The starting design is an 82-residue minibinder with three helices, set against a thioredoxin-like protein from Lipomycetaceae.

Target sequence: MFSAFNSARSVVTLFHSPTSSASRQALQLLKKHIEGSKQKYFDLDVTEGPPTKDQLKTILNYTGEQKVSTIVPGAASLSEAALILENGGANKLLHPIVVDWVNGKAVLGDDVNGLKTLVQNLEK

Starting binder sequence: LDEQIDKLERLVMAADVRLRKAEGIPSPEIGEQMEGLVSGLEEAHAELAAMATTAEQKRKLREIRRLLRRNRRMLRAHQAMN

Predicted starting complex, target first:
Amino acid sequence: MFSAFNSARSVVTLFHSPTSSASRQALQLLKKHIEGSKQKYFDLDVTEGPPTKDQLKTILNYTGEQKVSTIVPGAASLSEAALILENGGANKLLHPIVVDWVNGKAVLGDDVNGLKTLVQNLEK
Amino acid sequence: LDEQIDKLERLVMAADVRLRKAEGIPSPEIGEQMEGLVSGLEEAHAELAAMATTAEQKRKLREIRRLLRRNRRMLRAHQAMN
């Protein structure tokens, strides 16, 4: 048994766009759970920047590769998506995206129920 | 074995996310926690790499090693600033 596996508190990233109402709603929901939990259950990472290529690959592993064109409109592959984000920045990314890196879950867009489910799994 | 490799991958990515945050490592206590975590992940990687038998397992562990080396580099950079 690896001891590092037992201490794994979740890390959740919100890929945020301040101009997206769905993204602002996601931020408020996550902040309320942080305040209620005293950050006992997860660390929240809010970024307005794009995912790295490694992060994007991981997100696609969680959602399925077929979601690449949903996550980065215009992309047909991970390599195209990474190039689009490198050239155009976070404006080319679907917002919001919420990722639980420890439990391997991702919620895309305005899926409020999916986000609530993700957060409920964190409190366990 | 495959479940343990998947868990390691997730934990190494989670550590990468923490180490990339702009506020970095805000206290010596968090620094010690991160050092313990990264060291534990390095140990787990070494043990899983010794047990890997399939090409896919070995490929995943090579990718994880690359990320883990980056975790170590970022943690050392944070420690050098403190």

Every structure and effect on binding here is a computed estimate, not a measurement.

Helix 1 supplies most of the interface, running from target Phe5 past Val102 and Trp101 to Val11 and Asp43. Helix 2 rests against target Phe2, Ala4 and Phe5, while helix 3 offers arginines to target Asp54. Each step makes substitutions in the running best, initially this starting binder.

## Step 1: Glu63Asp

Binder Glu63, on helix 3, only grazes target Lys57. How does Glu63Asp affect the thermodynamic favourability of binding?

It is predicted to be essentially unaffected, so Glu63 stays. The shorter aspartate forms a salt bridge with Lys57, but the pairing may only just repay the cost of shedding water.

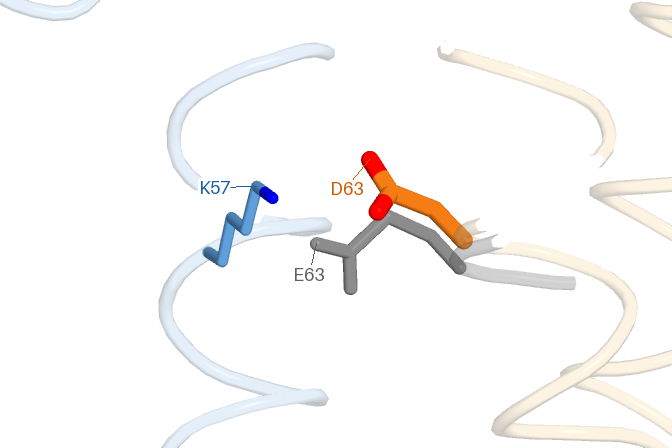
Glu63Asp beside target Lys57, with the old side chain in gray, the new one in orange and the target in blue. In every panel, a dashed line is a polar contact in that particular model; only those that persist from model to model count as bonds in the text.

## Step 2: Gln4Phe and Glu47Phe

Binder Gln4, on helix 1, brushes target Phe2 and Phe5, and binder Glu47, on helix 2, rests on Phe2. Do Gln4Phe and Glu47Phe together make the binder less effective?

No, it is modelled as about equally effective, and neither is kept. The new rings at 4 and 47 meet target Phe5 and Phe2 respectively. Binder Leu11 and Met13 lose touch with target Ala8 and Asp54, which may offset any gain.

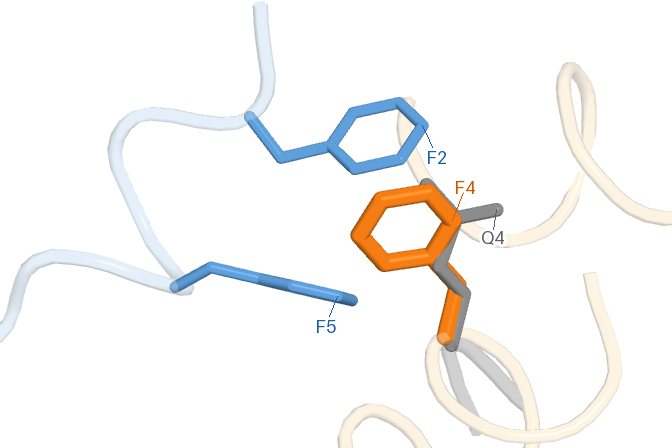
Gln4Phe with target Phe2 and Phe5.

## Step 3: Ala14Glu

Binder Ala14, on helix 1, sits against target Val11. Is the binder improved by Ala14Glu?

It appears not: predicted binding worsens greatly, and Ala14 stays. The binder can no longer be placed reliably on the target, so its contacts are unknown. Burying a carboxylate against a nonpolar surface is a plausible cause.

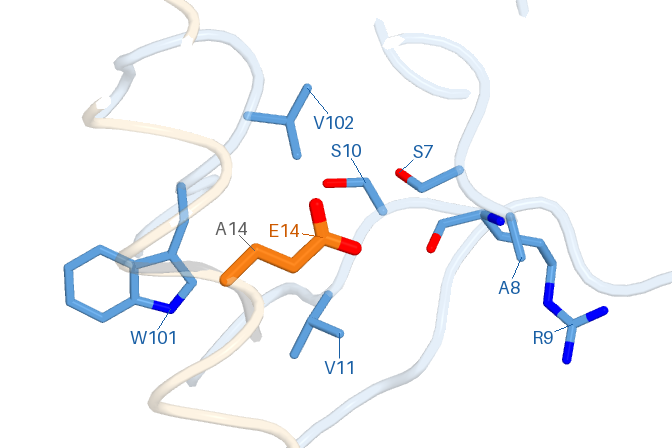
Ala14Glu among target Ala8, Val11, Trp101 and Val102.

## Step 4: Leu37Val

Binder Leu37, on helix 2, just reaches target Ala4. Does Leu37Val damage the interface?

No, binding is expected to hold, and the running best is unchanged. Valine makes no lasting contact with the target, but there is probably little to lose here.

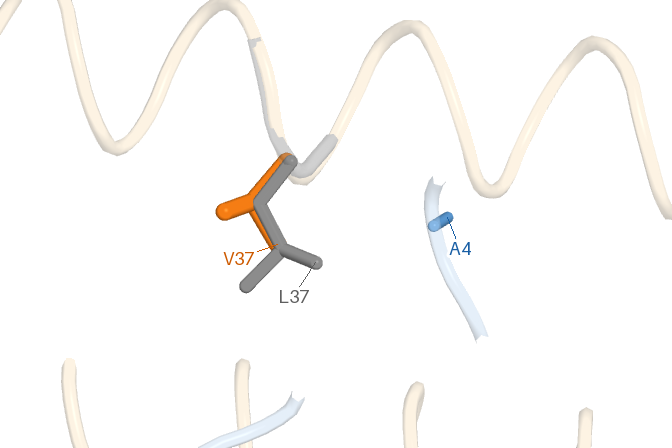
Leu37Val near target Ala4.

## Step 5: Leu48Val

Binder Leu48, on helix 2, lies against target Phe2. Is the Leu48Val version a better binder than the running best?

No, it is predicted to be poorer, so Leu48 stays. Valine still meets Phe2, but binder Ala44 no longer does, and some helix 1 contacts shift. Shorter and less suited to a helix, valine may support the ring less well.

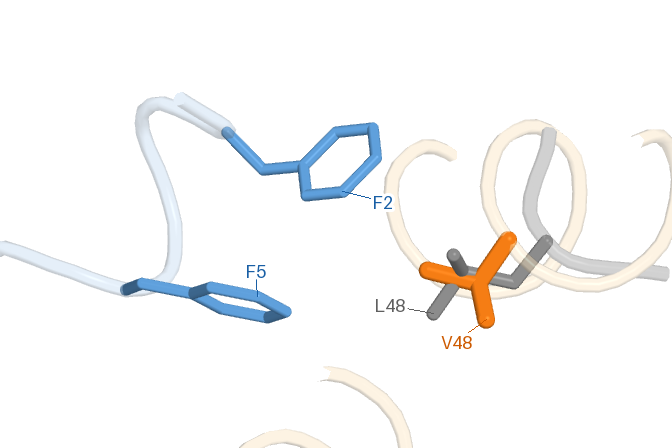
Leu48Val with target Phe2 and Phe5.

## Step 6: Ala14Met

The methyl group of binder Ala14 touches target Val11. What does Ala14Met do to the favourability of binding?

The computed favourability hardly moves, and alanine is retained. Methionine reaches target Ala8 and Val102 as well as Val11. Its flexible, nonpolar chain seems to fit, though the cost of ordering it may cancel the extra contact.

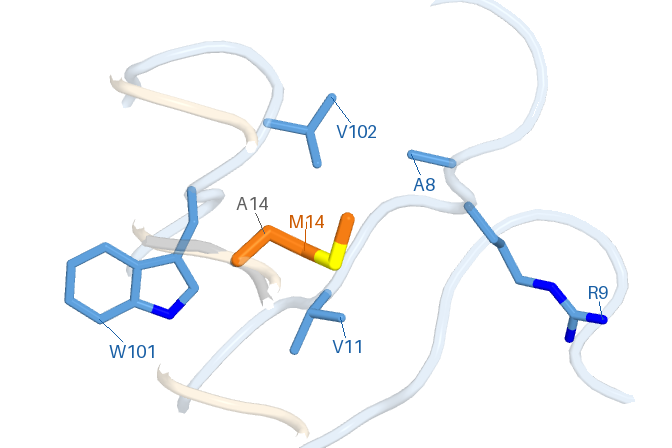
Ala14Met among target Ala8, Val11, Trp101 and Val102.

## Step 7: Arg10Ile and Glu47Phe

Binder Arg10, on helix 1, lies along target Val102 and Asn103 and hydrogen-bonds to the Val102 backbone. Binder Glu47 touches target Phe2. Do Arg10Ile and Glu47Phe render the binder less effective?

Yes, far less effective by prediction, and both are dropped. Ile10 touches Val102 without the hydrogen bond, and Phe47 still meets Phe2. Binder Leu11 and Ala14 lose target Val102 and Val11 respectively. Suspicion falls on Arg10Ile, since the pair in step 2 tolerates Glu47Phe, but neither is tested alone.

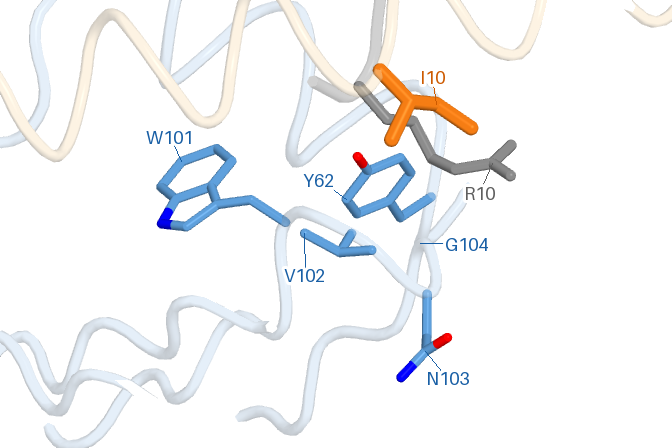
Arg10Ile with target Tyr62, Trp101, Val102 and Asn103.

## Step 8: Met13Lys

Binder Met13, on helix 1, nestles among target Asp54, Thr58 and Trp101. Does Met13Lys improve the binder?

Apparently not: modelled binding worsens, so Met13 stays. Lysine hydrogen-bonds to Thr58 but gives up Trp101 and Asp54, and binder Leu67 also leaves Asp54. Despite the nearby acid, this site seems to prefer nonpolar packing.

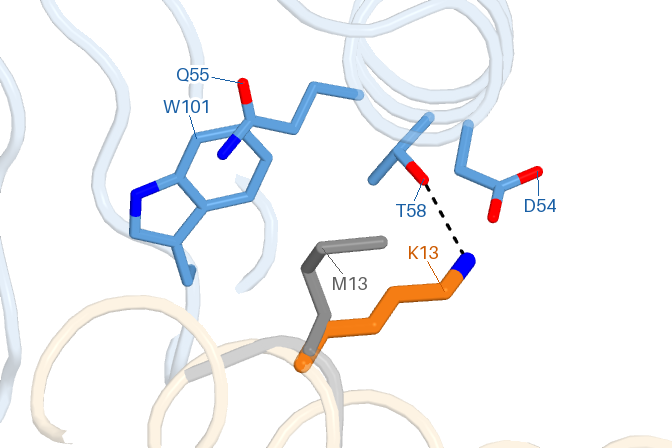
Met13Lys among target Asp54, Gln55, Thr58 and Trp101.

## Step 9: Leu8Ala and Arg18Phe

On helix 1, binder Leu8 touches target Phe5. Binder Arg18 meets target Val11, forms a salt bridge with Asp43 and hydrogen-bonds to the backbone of Arg9, close to that residue's positive charge. Do Leu8Ala and Arg18Phe harm the interface?

No, binding is predicted to benefit, and this becomes the running best. Ala8 still touches Phe5, and Phe18 lies against Asp43. Binder Gln4 and Lys21 gain target Phe5 and Asp45 respectively, while a few other contacts lapse. Relief of repulsion from target Arg9 may help, but neither substitution can be credited alone.

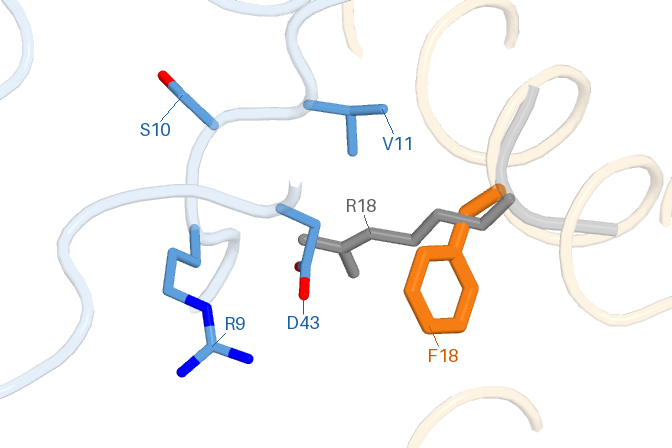
Arg18Phe with target Arg9, Ser10, Val11 and Asp43.

## Step 10: Lys7Phe

Binder Lys7, on helix 1, lies alongside target Phe5. Does the Lys7Phe version outperform the running best?

No, it is computed to bind more poorly, and Lys7 stays. The new ring meets target Phe5, which now touches binder Leu37 and Leu41 instead of binder Gln4 and Ala8. The added bulk may push Phe5 into a less favourable seat.

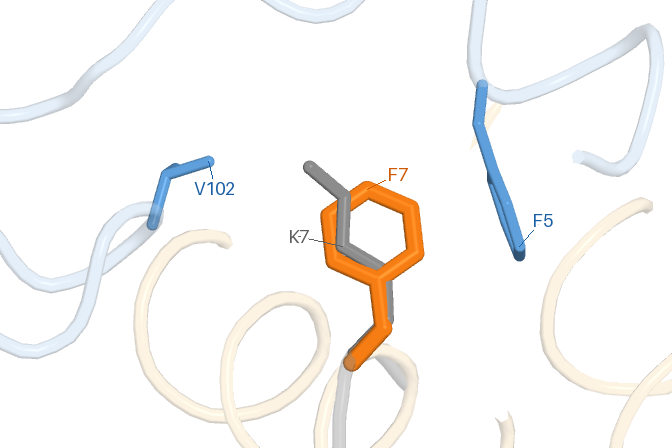
Lys7Phe with target Phe5 and Val102.

## Step 11: Arg66Lys

Binder Arg66, on helix 3, forms a salt bridge with target Asp54. How does the favourability of binding respond to Arg66Lys?

It goes down in the prediction, so Arg66 stays. Lysine keeps the charge but finds no stable partner on the target. Arginine's longer reach and forked tip are probably what secure the bridge.

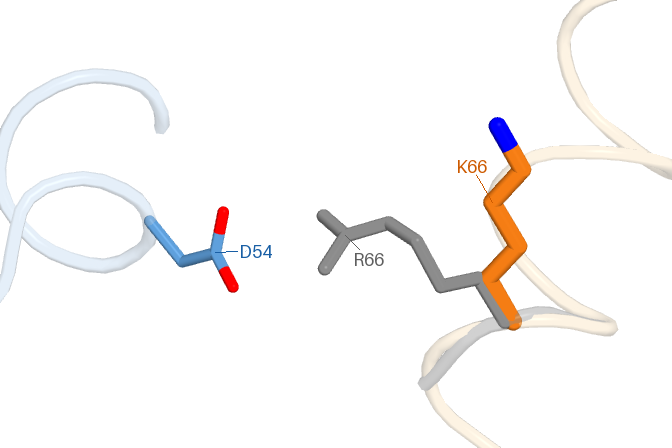
Arg66Lys near target Asp54.

## Step 12: Leu37Phe

Binder Leu37 now skims target Ala4 and Ala8. Does Leu37Phe leave the binder less effective?

No, it is expected to be about as effective, and Leu37 remains. The ring makes fuller contact with both alanines, suggesting that extra coverage at this edge is worth little.

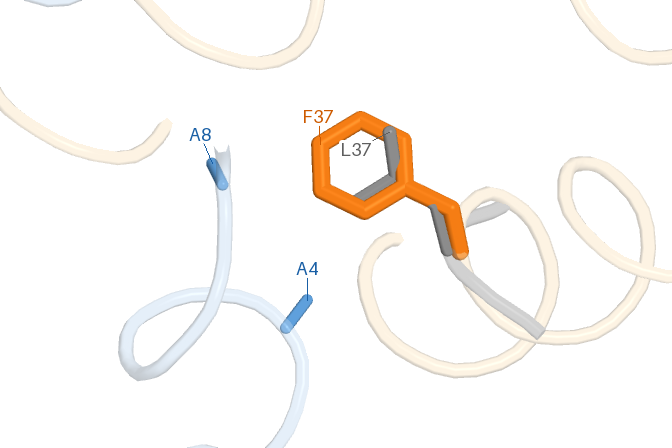
Leu37Phe with target Ala4 and Ala8.

## Step 13: Phe18Tyr

Binder Phe18 rests against target Asp43. Is Phe18Tyr an improvement?

It appears not: predicted binding is much the same, and tyrosine is not adopted. It touches target Val11 as well as Asp43, but binder Ala14 loses Val11, so one contact may simply replace another.

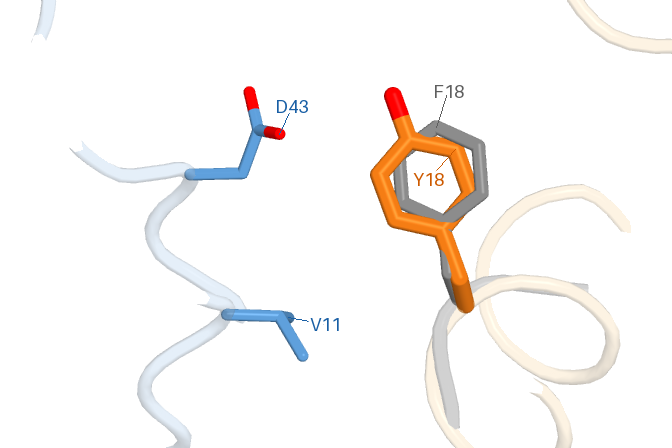
Phe18Tyr with target Val11 and Asp43.

## Step 14: Leu11Lys

Binder Leu11, on helix 1, sits between target Phe5 and Val102. Is the interface damaged by Leu11Lys?

Yes, modelled binding suffers badly, and Leu11 stays. Lysine loses both partners and only grazes target Ser7, while binder Gln4 comes away from Phe5. This hydrophobic patch probably cannot accommodate a charge.

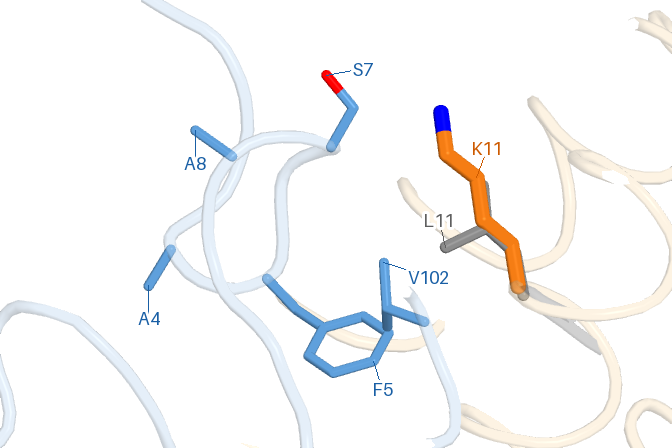
Leu11Lys among target Phe5, Ser7, Ala8 and Val102.

## Step 15: Glu47Gly

In the running best, binder Glu47 has no persistent contact with the target. Is the Glu47Gly version the better binder?

No, the two are predicted to be on par, so Glu47 remains. Glycine makes only glancing contact with target Phe2. This side chain seems to contribute little to binding.

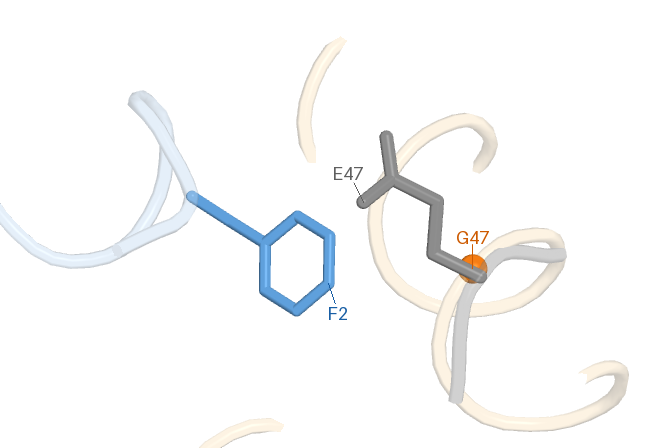
Glu47Gly near target Phe2.

## Step 16: Ala14Tyr

Binder Ala14 still sits against target Val11. How is the favourability of binding affected by Ala14Tyr?

The computed favourability falls sharply, and alanine stays. Tyrosine touches target Ala8, Arg9, Val11 and Val102, but binder Phe18 loses target Asp43. Unlike flexible methionine, the rigid ring may wedge the surfaces apart.

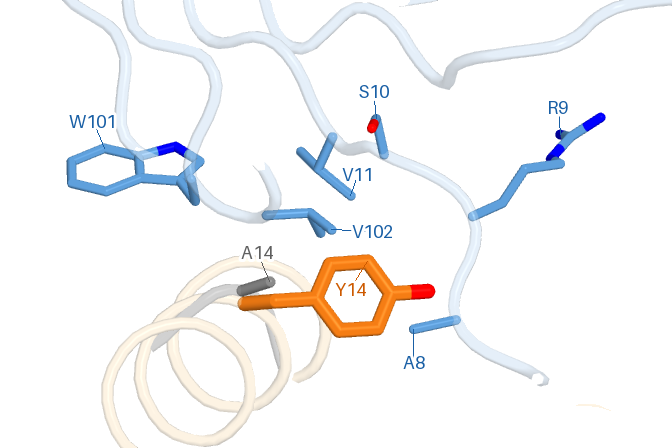
Ala14Tyr among target Ala8, Arg9, Val11 and Val102.

## Step 17: Phe18Leu

The partner of binder Phe18 is target Asp43. Does Phe18Leu make the binder less effective?

No, it is predicted to be more effective and becomes the running best. Leucine touches both Asp43 and target Val11, and binder Val17 regains target Asp45. Unlike tyrosine, it reaches Val11 without costing binder Ala14 its contact, so the smaller side chain probably fits better.

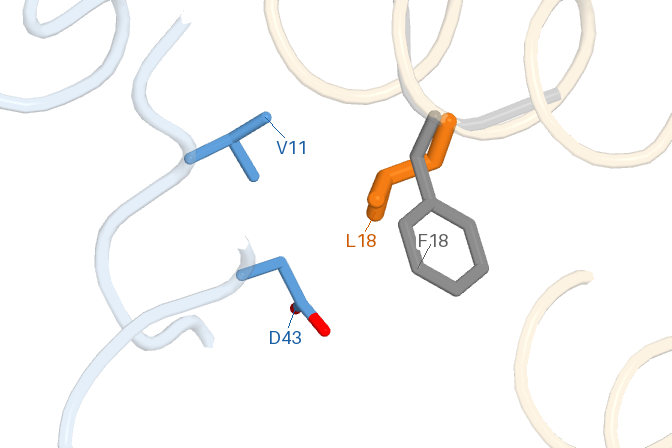
Phe18Leu with target Val11 and Asp43.

## Step 18: Glu9His

Binder Glu9, on helix 1, makes no consistent contact with the target. Is the binder improved by Glu9His?

It appears so: modelled binding strengthens, and the substitution is carried forward. Histidine settles against target Thr58, extending the interface. Removing a negative charge from the general vicinity of target Asp54 may also help.

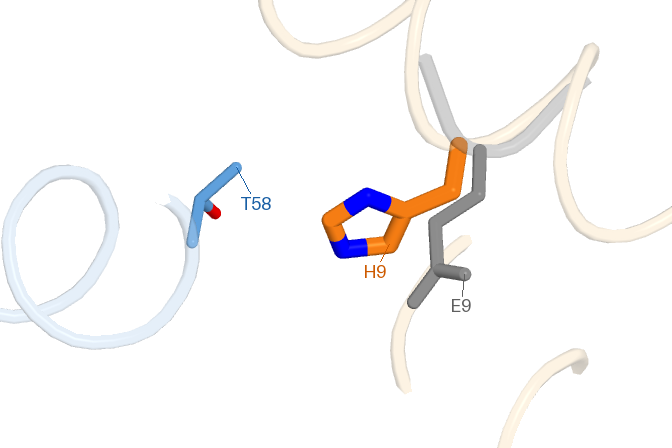
Glu9His beside target Thr58.

## Step 19: Arg10Glu

Binder Arg10 still touches target Val102 and Asn103 and donates a hydrogen bond to the Val102 backbone. Does Arg10Glu hurt the interface?

Yes, binding is expected to suffer, so Arg10 stays. Glutamate touches Val102 but loses Asn103 and the hydrogen bond. Binder Lys7 now bonds to that backbone, apparently without making up the loss. Like isoleucine, glutamate lacks arginine's long hydrogen-bond donor, which may explain the decline.

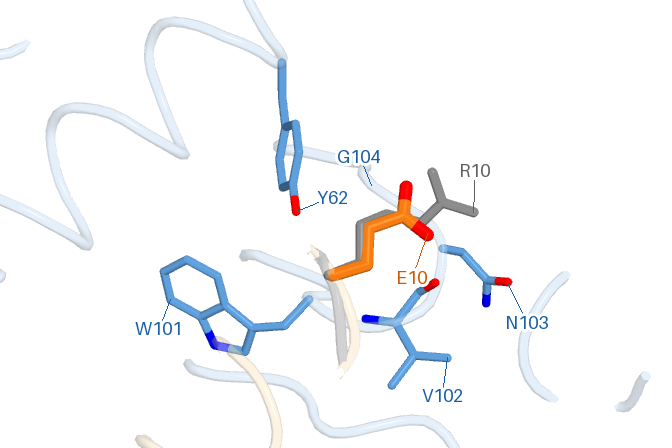
Arg10Glu with target Tyr62, Trp101, Val102 and Asn103.

## The resulting binder

The overall best is the design from step 18, carrying Leu8Ala, Glu9His and Arg18Leu. It is predicted to bind far better than the start, with a confidently modelled interface.

Final binder sequence: LDEQIDKAHRLVMAADVLLRKAEGIPSPEIGEQMEGLVSGLEEAHAELAAMATTAEQKRKLREIRRLLRRNRRMLRAHQAMN

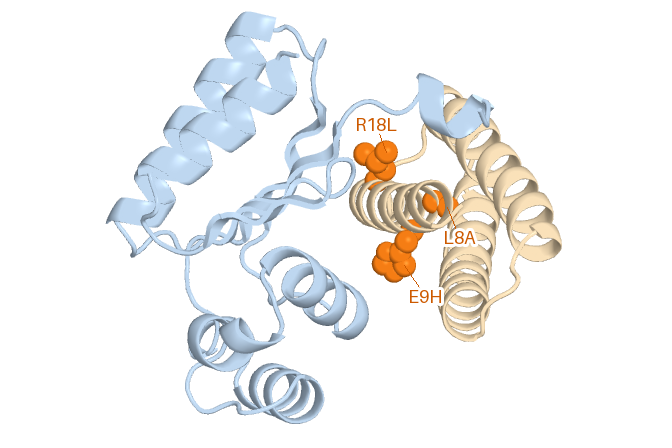
The whole final complex, with the target in pale blue, the binder in pale orange and side chains that differ from the start as orange spheres.

## What this target wants

The predictions favour an interface carried by binder helix 1. Its nonpolar core places Leu11 between target Phe5 and Val102, Met13 against target Trp101, and Leu18, in preference to an aromatic ring, against target Val11 and Asp43. Binder position 14 suits a small or flexible nonpolar side chain. Around this core, the favoured binder residues are Arg10 for the backbone of target Val102, His9 for target Thr58, Leu48 for target Phe2 and Arg66 for target Asp54.

The changes tried at binder positions 37, 47 and 63 offer no predicted gain. The predictions argue against lysine at 11 or 13, glutamate or tyrosine at 14, phenylalanine at 7, valine at 48, and giving up the arginine at 10 or 66.